# Designing a minibinder against a bacterial ferredoxin

The target is a bacterial ferredoxin: MKYKKHVFICTNDKPAPKKCCGSEKGMELVEAFKASLTEKGLQKEIRAQRAGCLDTCAFGPSVVVYPEGIFYGKVTPEDVEEIVNEHLINDKPVDRLKLDF

The starting binder is: RHLILDRPNFLLVVEPPPPGIDPDNVRIIVAEYDPDPDPIATVMTVSRDRRVIERRVRRELRRLSEEDLQDILRLTYEWLDQ

Computed backbone of the complex, before any changes:
């Protein structure tokens, strides 16, 4: 892969009554991931970007990390630094946030 | 399992949909490398019907070259045939 890891953050909005990740909450997470990666000088090795619906909106806000294909749910901006440090840098998924389908 | 392939201009992911979605669907993610600093990754959850897949891929990814579109379609069909 061009990047060591790809992080996709759901920014999908759906009209009520369907639950969705919400574009505002999703973009807050995108910005938090990008800020953390830039601060650490990793923006050329790890890419975080918004994505359309990942079909996990019931668990939103949701994030997926490739190449592992690991989904995280109910992610908050406070969780971002842990995901970056543990999973994105050290290859240790954050088990408390993992969606277990 | 999922297919994850690094192509010259994009990352391609092909995989089953998550639980709760009709398992006769396929998820296709195309993340382009070259757009401006905040591109959206295209996520398509579609029927495994090849005509439906081709129509959706061509509609959602019109900006890609014909070579890239055929690459996405060929690799998706190969994954479906496993």
């Amino acid at each position: 892969m061009k990047y060591k890891k790809h992080v996709f953050i759901c920014t999908n909005d759906k009209p009520a009554p369907k639950k969705c990740c919400g574009s505002e909450k999703g973009m807050e997470l995108v910005e938090a991931f990008k800020a953390s990666l830039t601060e650490k000088g990793l923006q050329k090795e790890i890419r975080a970007q918004r994505a359309g619906c990942l079909d996990t909106c019931a668990f939103g806000p949701s994030v997926v990390v490739y190449p592992e294909g690991i989904f995280y749910g109910k992610v908050t901006p406070e969780d971002v630094e842990e995901i970056v440090n543990e999973h994105l840098i050290n290859d240790k998924p954050v088990d408390r946030l993992k969606l277990d389908f | 399992r999922h297919l994850i392939l690094d192509r010259p201009n994009f990352l391609l992911v092909v995989e089953p949909p998550p639980p709760g979605i009709d398992p006769d669907n396929v998820r296709i993610i195309v993340a382009e490398y070259d757009p401006d600093p905040d591109p959206i990754a295209t996520v398509m959850t579609v029927s495994r019907d090849r005509r439906v897949i081709e129509r959706r891929v061509r509609r959602e990814l019109r900006r890609l070259s014909e070579e890239d579109l055929q690459d996405i379609l060929r690799l998706t069909y190969e994954w479906l045939d496993q």

Every structure and binding outcome here is a model's prediction, and none comes from an experiment.

## P19K+T45I

Is P19K+T45I predicted to bind better than the reference, meaning the best design so far and initially the starting binder? No, they are on par, so the reference stays. In a binder loop, K19 rests against the target's F101 as proline did. On the fourth strand, I45 trades threonine's hydrogen bond to the target's D55 for simple packing, with no apparent net cost.

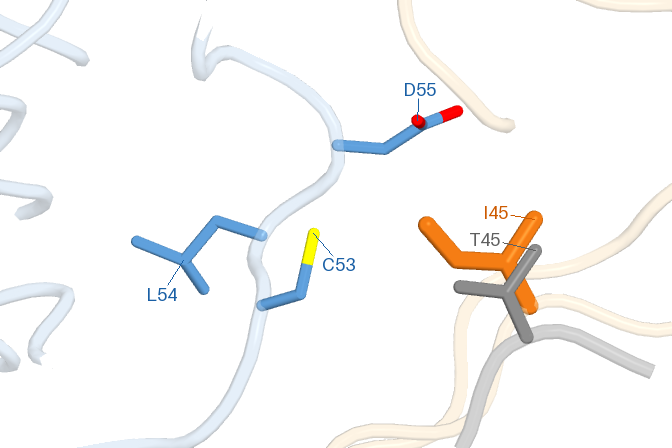
T45I is shown near the target's C53, L54 and D55, with the old side chain gray, the new one orange and target residues blue. Dashes in these pictures mark polar contacts in a single prediction; the text follows the consensus of the predictions, so the two can differ.

## E15L+I40W

E15L+I40W and the reference should bind about equally: true or false? True, by prediction, and neither swap is kept. On the binder's second strand, leucine cannot make glutamate's hydrogen bond to the target's Y66 and lies against the target's F71 instead. In the loop, W40 keeps contact with the target's R50 but leaves A51, so the extra bulk brings no evident return.

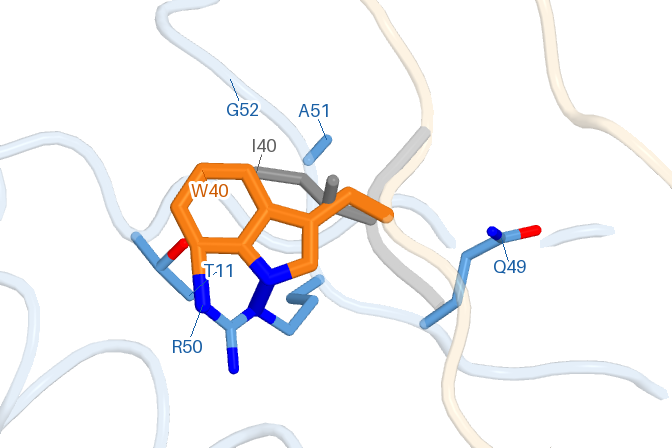
I40W is shown with the target's Q49, R50, A51 and G52.

## P39N+I40V

Does P39N+I40V weaken or strengthen predicted binding? Neither, and the reference stands. The binder's loop still hydrogen-bonds to the target's Q49, now through asparagine's side chain instead of proline's backbone, and V40 covers the target's R50 and A51 as isoleucine did. Nearby gains and losses may cancel: the binder's Y33 finds the target's H6, while its D38 loses a salt bridge to the target's K34.

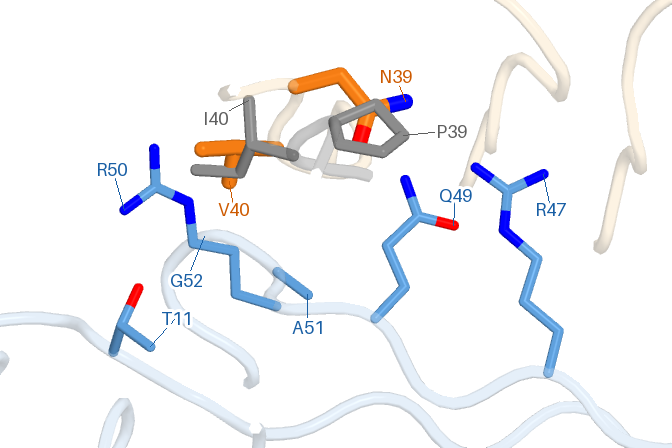
P39N+I40V is shown with the target's R47, Q49, R50 and A51.

## I40E

Is the I40E mutant expected to be a better binder? No, it is level with the reference and is set aside. Glutamate still lies along the target's R50 and A51 and adds a hydrogen bond to the backbone of G52. This loop position apparently accepts a charge as readily as a hydrophobic group.

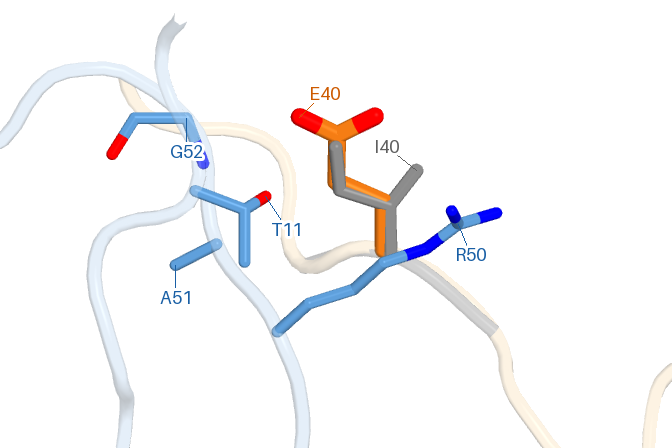
I40E is shown with the target's R50, A51 and G52.

## L11F

Would it be true to say that L11F binds about as well as the reference? No, it is predicted to bind better and becomes the reference. On the binder's second strand, leucine touches the target's M1 and H6. Phenylalanine keeps both and also reaches the target's F8 and Y66. The swap comes alone, so the credit is its own, probably because a broad, flat ring fills this aromatic patch more completely.

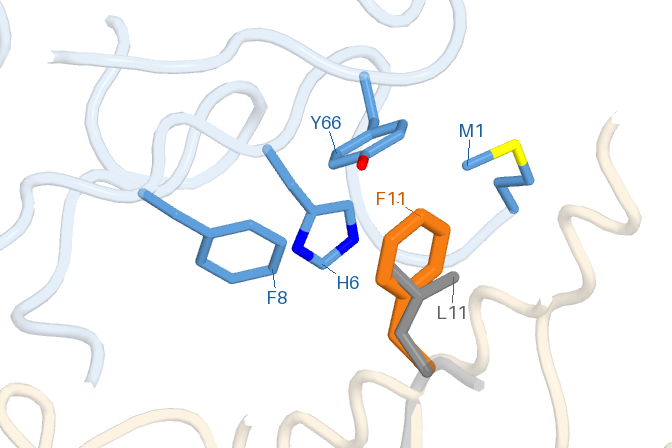
L11F is shown with the target's M1, H6, F8 and Y66.

## R27P+V43M

Which way does R27P+V43M move predicted binding? It weakens it, and both swaps are dropped. In the reference, R27 on the third strand hydrogen-bonds to the target's L54 backbone, forms a salt bridge with D55 and touches F71. Proline does none of this and generally suits strands poorly. On the fourth strand, M43 retains only C53 of the target's G52, C53 and L54 that valine covers. Either swap could be responsible.

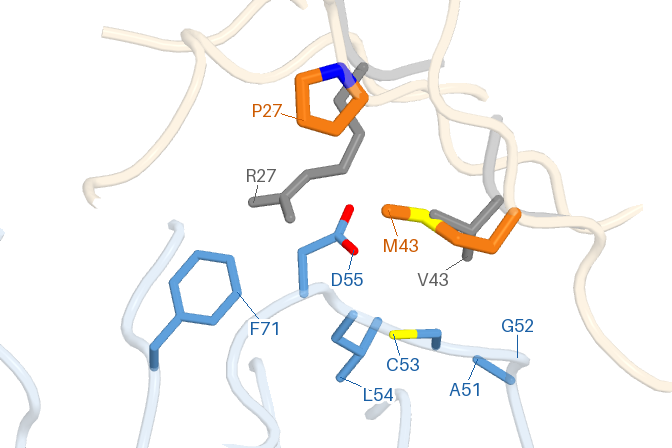
R27P+V43M is shown with the target's G52, C53, L54, D55 and F71.

## F11Y+T45F

Does F11Y+T45F make a better binder in the model? No, the two are comparable, and the reference is unchanged. The binder's Y11 keeps the target's H6 and Y66 but lets go of M1 and F8. F45 gives up the hydrogen bond to the target's D55 and lies against L54 and D55. That added packing might offset the losses, though the pair cannot show it.

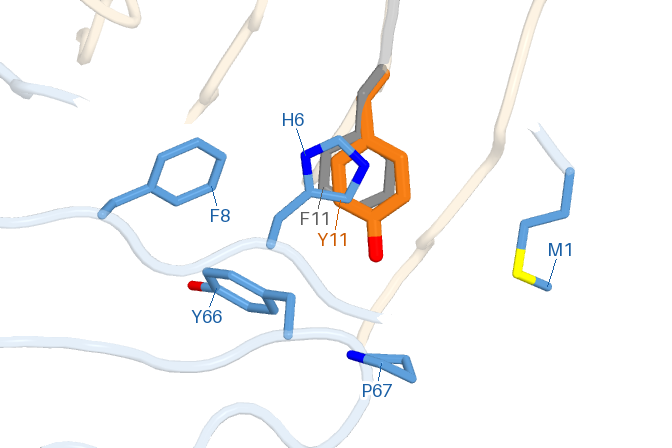
F11Y is shown with the target's M1, H6, F8 and Y66.

## R27Q+I40E

True or false: R27Q+I40E binds much like the reference? False, as it is predicted to bind better, and both swaps carry forward. The binder's Q27 keeps the hydrogen bond to the target's L54 backbone but loses arginine's contacts with D55 and F71. E40 covers the target's R50 and A51 as before, and the binder's P18 gains the target's T56. I40E alone was neutral earlier, which hints at glutamine or the combination, but the contacts do not clearly explain the gain.

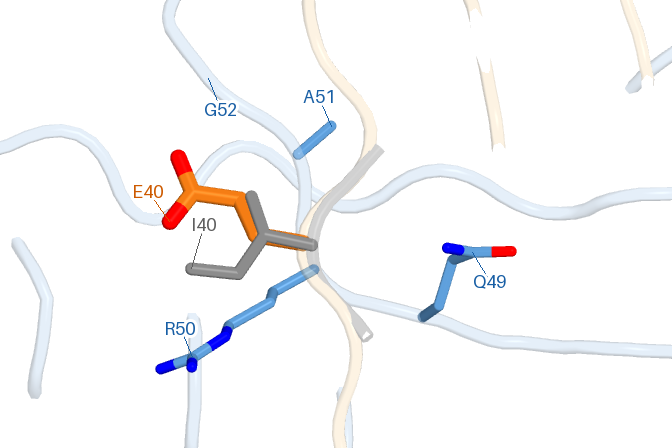
I40E is shown with the target's Q49, R50, A51 and G52.

## A31V+E40S

Does A31V+E40S strengthen or weaken the modelled interaction? It weakens it greatly and is discarded. A31, on the binder's third strand, sits against the target's F8, and valine extends to Q49 as well. S40 keeps the target's R50 but loses A51. The binder's F11 and V43 also shed contacts, suggesting that valine's branches wedge the surfaces apart, although serine may contribute.

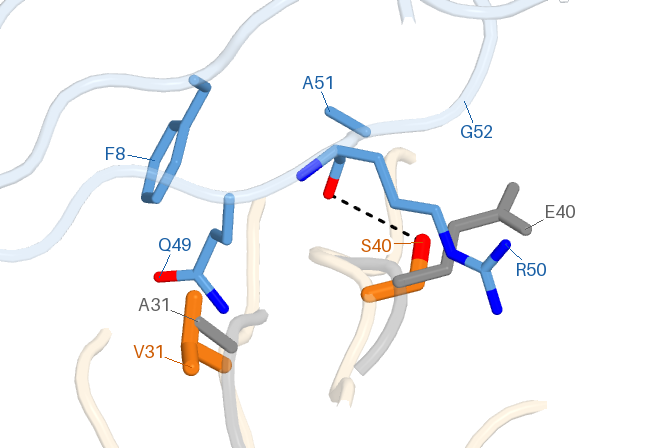
A31V+E40S is shown with the target's F8, Q49, R50 and A51.

## F11Y+A31I

Is F11Y+A31I a better binder than the reference? No, it is predicted to be far poorer, and neither swap survives. The binder's I31 leaves the target's F8 for H6 and Q49, while Y11 loses the target's M1 and Y66. Farther away, the binder's Q27 loses its hydrogen bond. Tyrosine was tolerated in an earlier pair, so crowding at position 31 is the likelier cause.

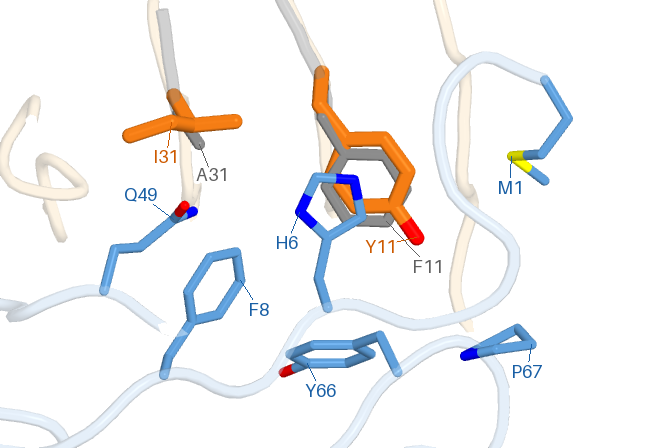
F11Y+A31I is shown with the target's M1, H6, F8, Q49 and Y66.

## P19F+A41Q

P19F+A41Q and the reference bind about equally: does that hold? No, the mutant is computed to bind far worse, so the reference stays. The binder's A41, on the fourth strand, nestles against the target's F8 and A51 and pairs backbone to backbone with R50 and G52. Glutamine reaches the target's Q49 but loses the G52 bond, perhaps because its length pries the backbones apart. F19 also leaves the target's F101, merely grazing L99 and D100.

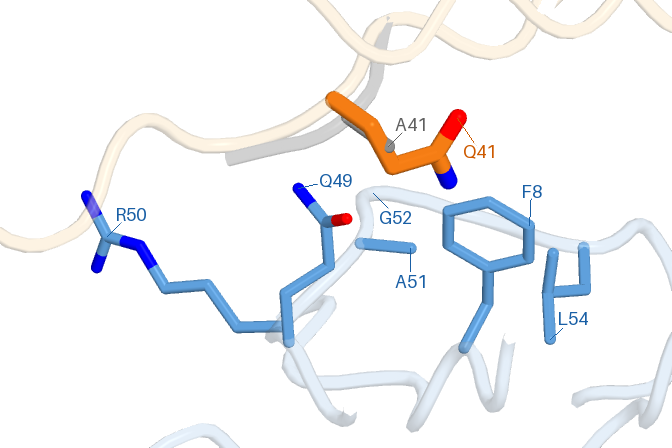
A41Q is shown with the target's F8, Q49, R50, A51 and G52.

## P19M+A41R

Does P19M+A41R loosen or tighten predicted binding? It loosens it severely and is rejected. The binder's M19 keeps the target's F101 and adds F59, but R41 has no lasting contact with the target, and its backbone pairing is gone. The binder's Q27 and P39 lose hydrogen bonds too. A long, charged side chain probably cannot fit where alanine sat.

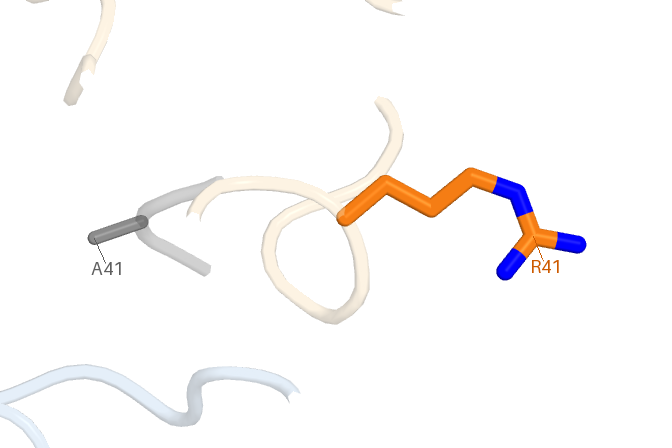
A41R is shown with the old binder laid onto the new pose and no target residue near enough to draw.

## E32S+A41N

Should we expect E32S+A41N to bind better? No, the prediction is much poorer, and the reference holds. On the third strand, S32 makes a backbone hydrogen bond to the target's R47, which glutamate only brushes. N41, however, loses the target's F8 and the backbone pairing, and just skims Q49, R50 and A51. Every mutant that enlarges the binder's A41 has fared badly, pointing to a tight space, though each includes another swap.

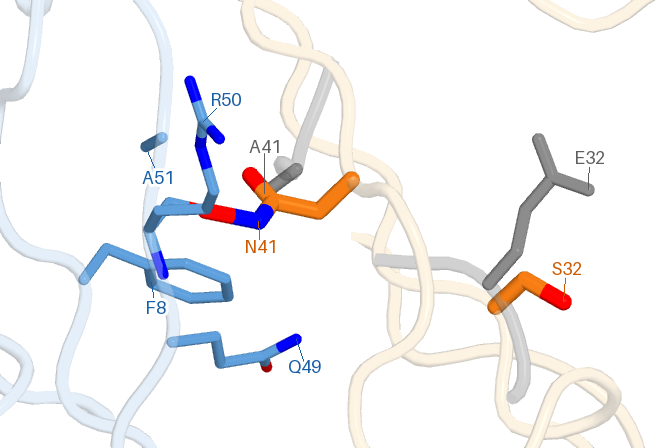
E32S+A41N is shown with the target's F8, Q49, R50 and A51.

## Q27R+A31V

Is it true that Q27R+A31V matches the reference? No, it is predicted to bind worse and is not kept. The binder's R27 retains the bond to the target's L54 and restores the salt bridge to D55. V31 again spreads from the target's F8 to Q49, and the binder's P39 loses its bond to that same Q49. This fits crowding at position 31, leaving arginine's own effect uncertain.

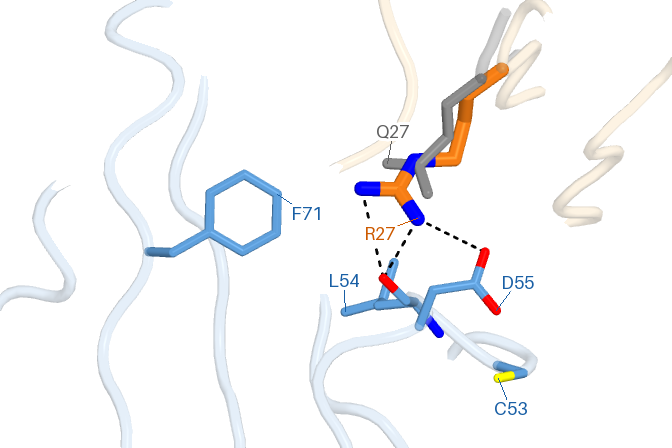
Q27R is shown with the target's C53, L54, D55 and F71.

## E15Q+E32Q

Does E15Q+E32Q weaken or strengthen binding? The model says it strengthens it, and the mutant becomes the reference. The binder's Q15 keeps the hydrogen bond to the target's Y66, though not the packing, while Q32 makes a backbone hydrogen bond to the target's R47. The binder's Q27 and T45 also gain contacts with the target's D55. Removing negative charge while keeping polarity may help the strands settle, but neither swap can be credited alone.

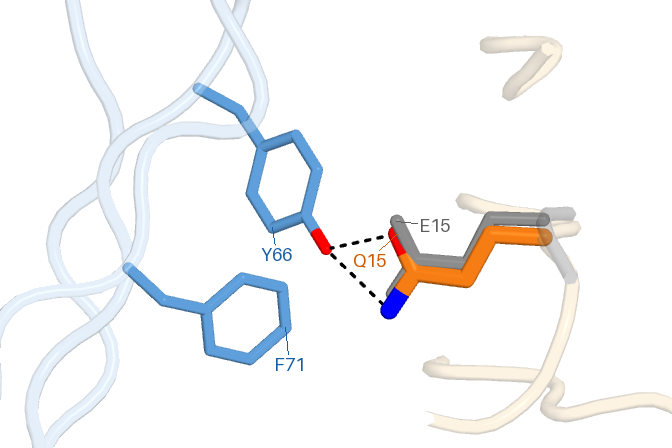
E15Q is shown with the target's Y66 and F71.

## V52E

Is the V52E mutant predicted to be the better binder? No, it is on par and is left behind. Position 52 lies in the binder's first helix, where neither valine nor glutamate stays in touch with the target, so the new charge presumably has nothing to engage.

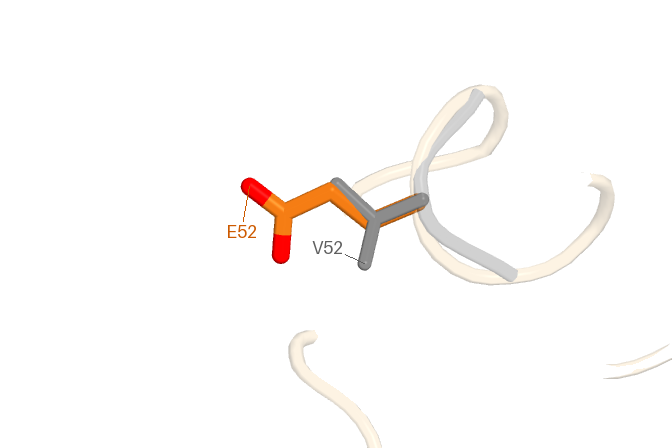
V52E is shown with no target residue close enough to draw.

## V43L

V43L binds about as well as the reference: true or false? False, for predicted binding is weaker, and valine stays. The binder's L43 still meets the target's C53 and L54 but leaves G52, and the binder's A41 loses its backbone bond to that glycine. As with methionine earlier, a longer side chain seems to hold the strand away from the target, and this time the swap stands alone.

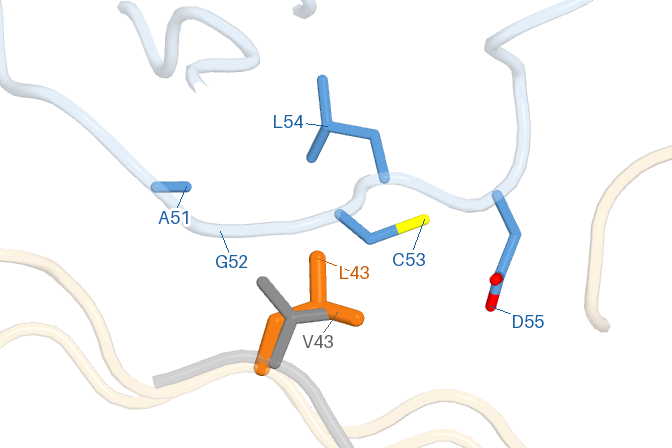
V43L is shown with the target's A51, G52, C53 and L54.

## E78R

Does E78R lower or raise predicted affinity? Neither, so the reference remains. This position in the binder's second helix makes no sustained target contact with either side chain, which probably explains why reversing its charge matters so little.

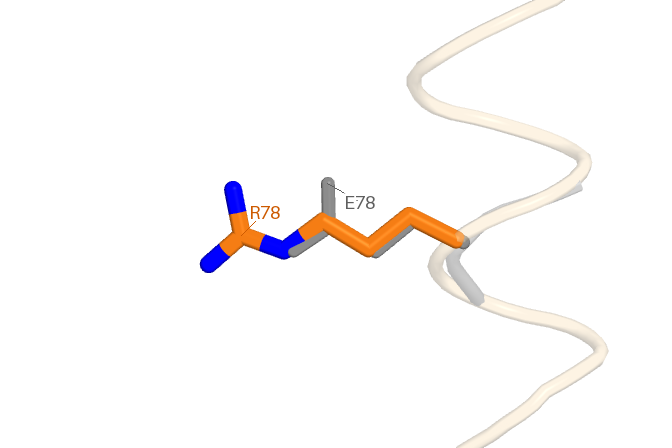
E78R is shown with no target residue within drawing range.

## What does this ferredoxin want from a binder?

The best design carries L11F+E15Q+R27Q+E32Q+I40E, has a confidently modelled interface and is predicted to bind far better than the start: RHLILDRPNFFLVVQPPPPGIDPDNVQIIVAQYDPDPDPEATVMTVSRDRRVIERRVRRELRRLSEEDLQDILRLTYEWLDQ

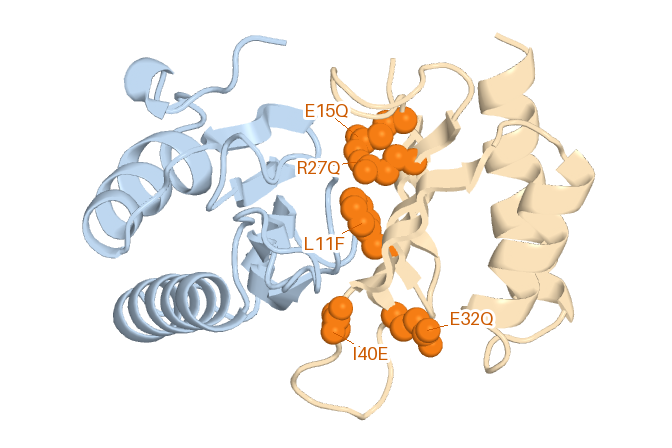
The final complex is shown with the target pale blue, the binder pale orange and the side chains that differ from the start as orange spheres.

The predictions favor a close fit between the binder's strands and the target. Phenylalanine at binder position 11 covers the target's M1, H6, F8 and Y66, with the binder's I4, V13 and I29 also packing on Y66. Alanine suits binder positions 31 and 41, both against the target's F8, and A41 pairs with the backbone of the target's R50 and G52. Compact valine at 43 fits the target's G52, C53 and L54.

Around this core, the predictions favor neutral, polar glutamine at binder positions 15, 27 and 32, facing the target's Y66, L54 and D55, and R47 respectively, although these all arrived in paired swaps. Binder positions 40 and 45 look more tolerant, and the helix swaps at 52 and 78 make no evident difference.

The changes to avoid, by these predictions, are larger side chains at binder positions 31, 41 and 43, and probably proline at 27. Above all, added bulk appears costly where it disturbs the backbone pairing with the target.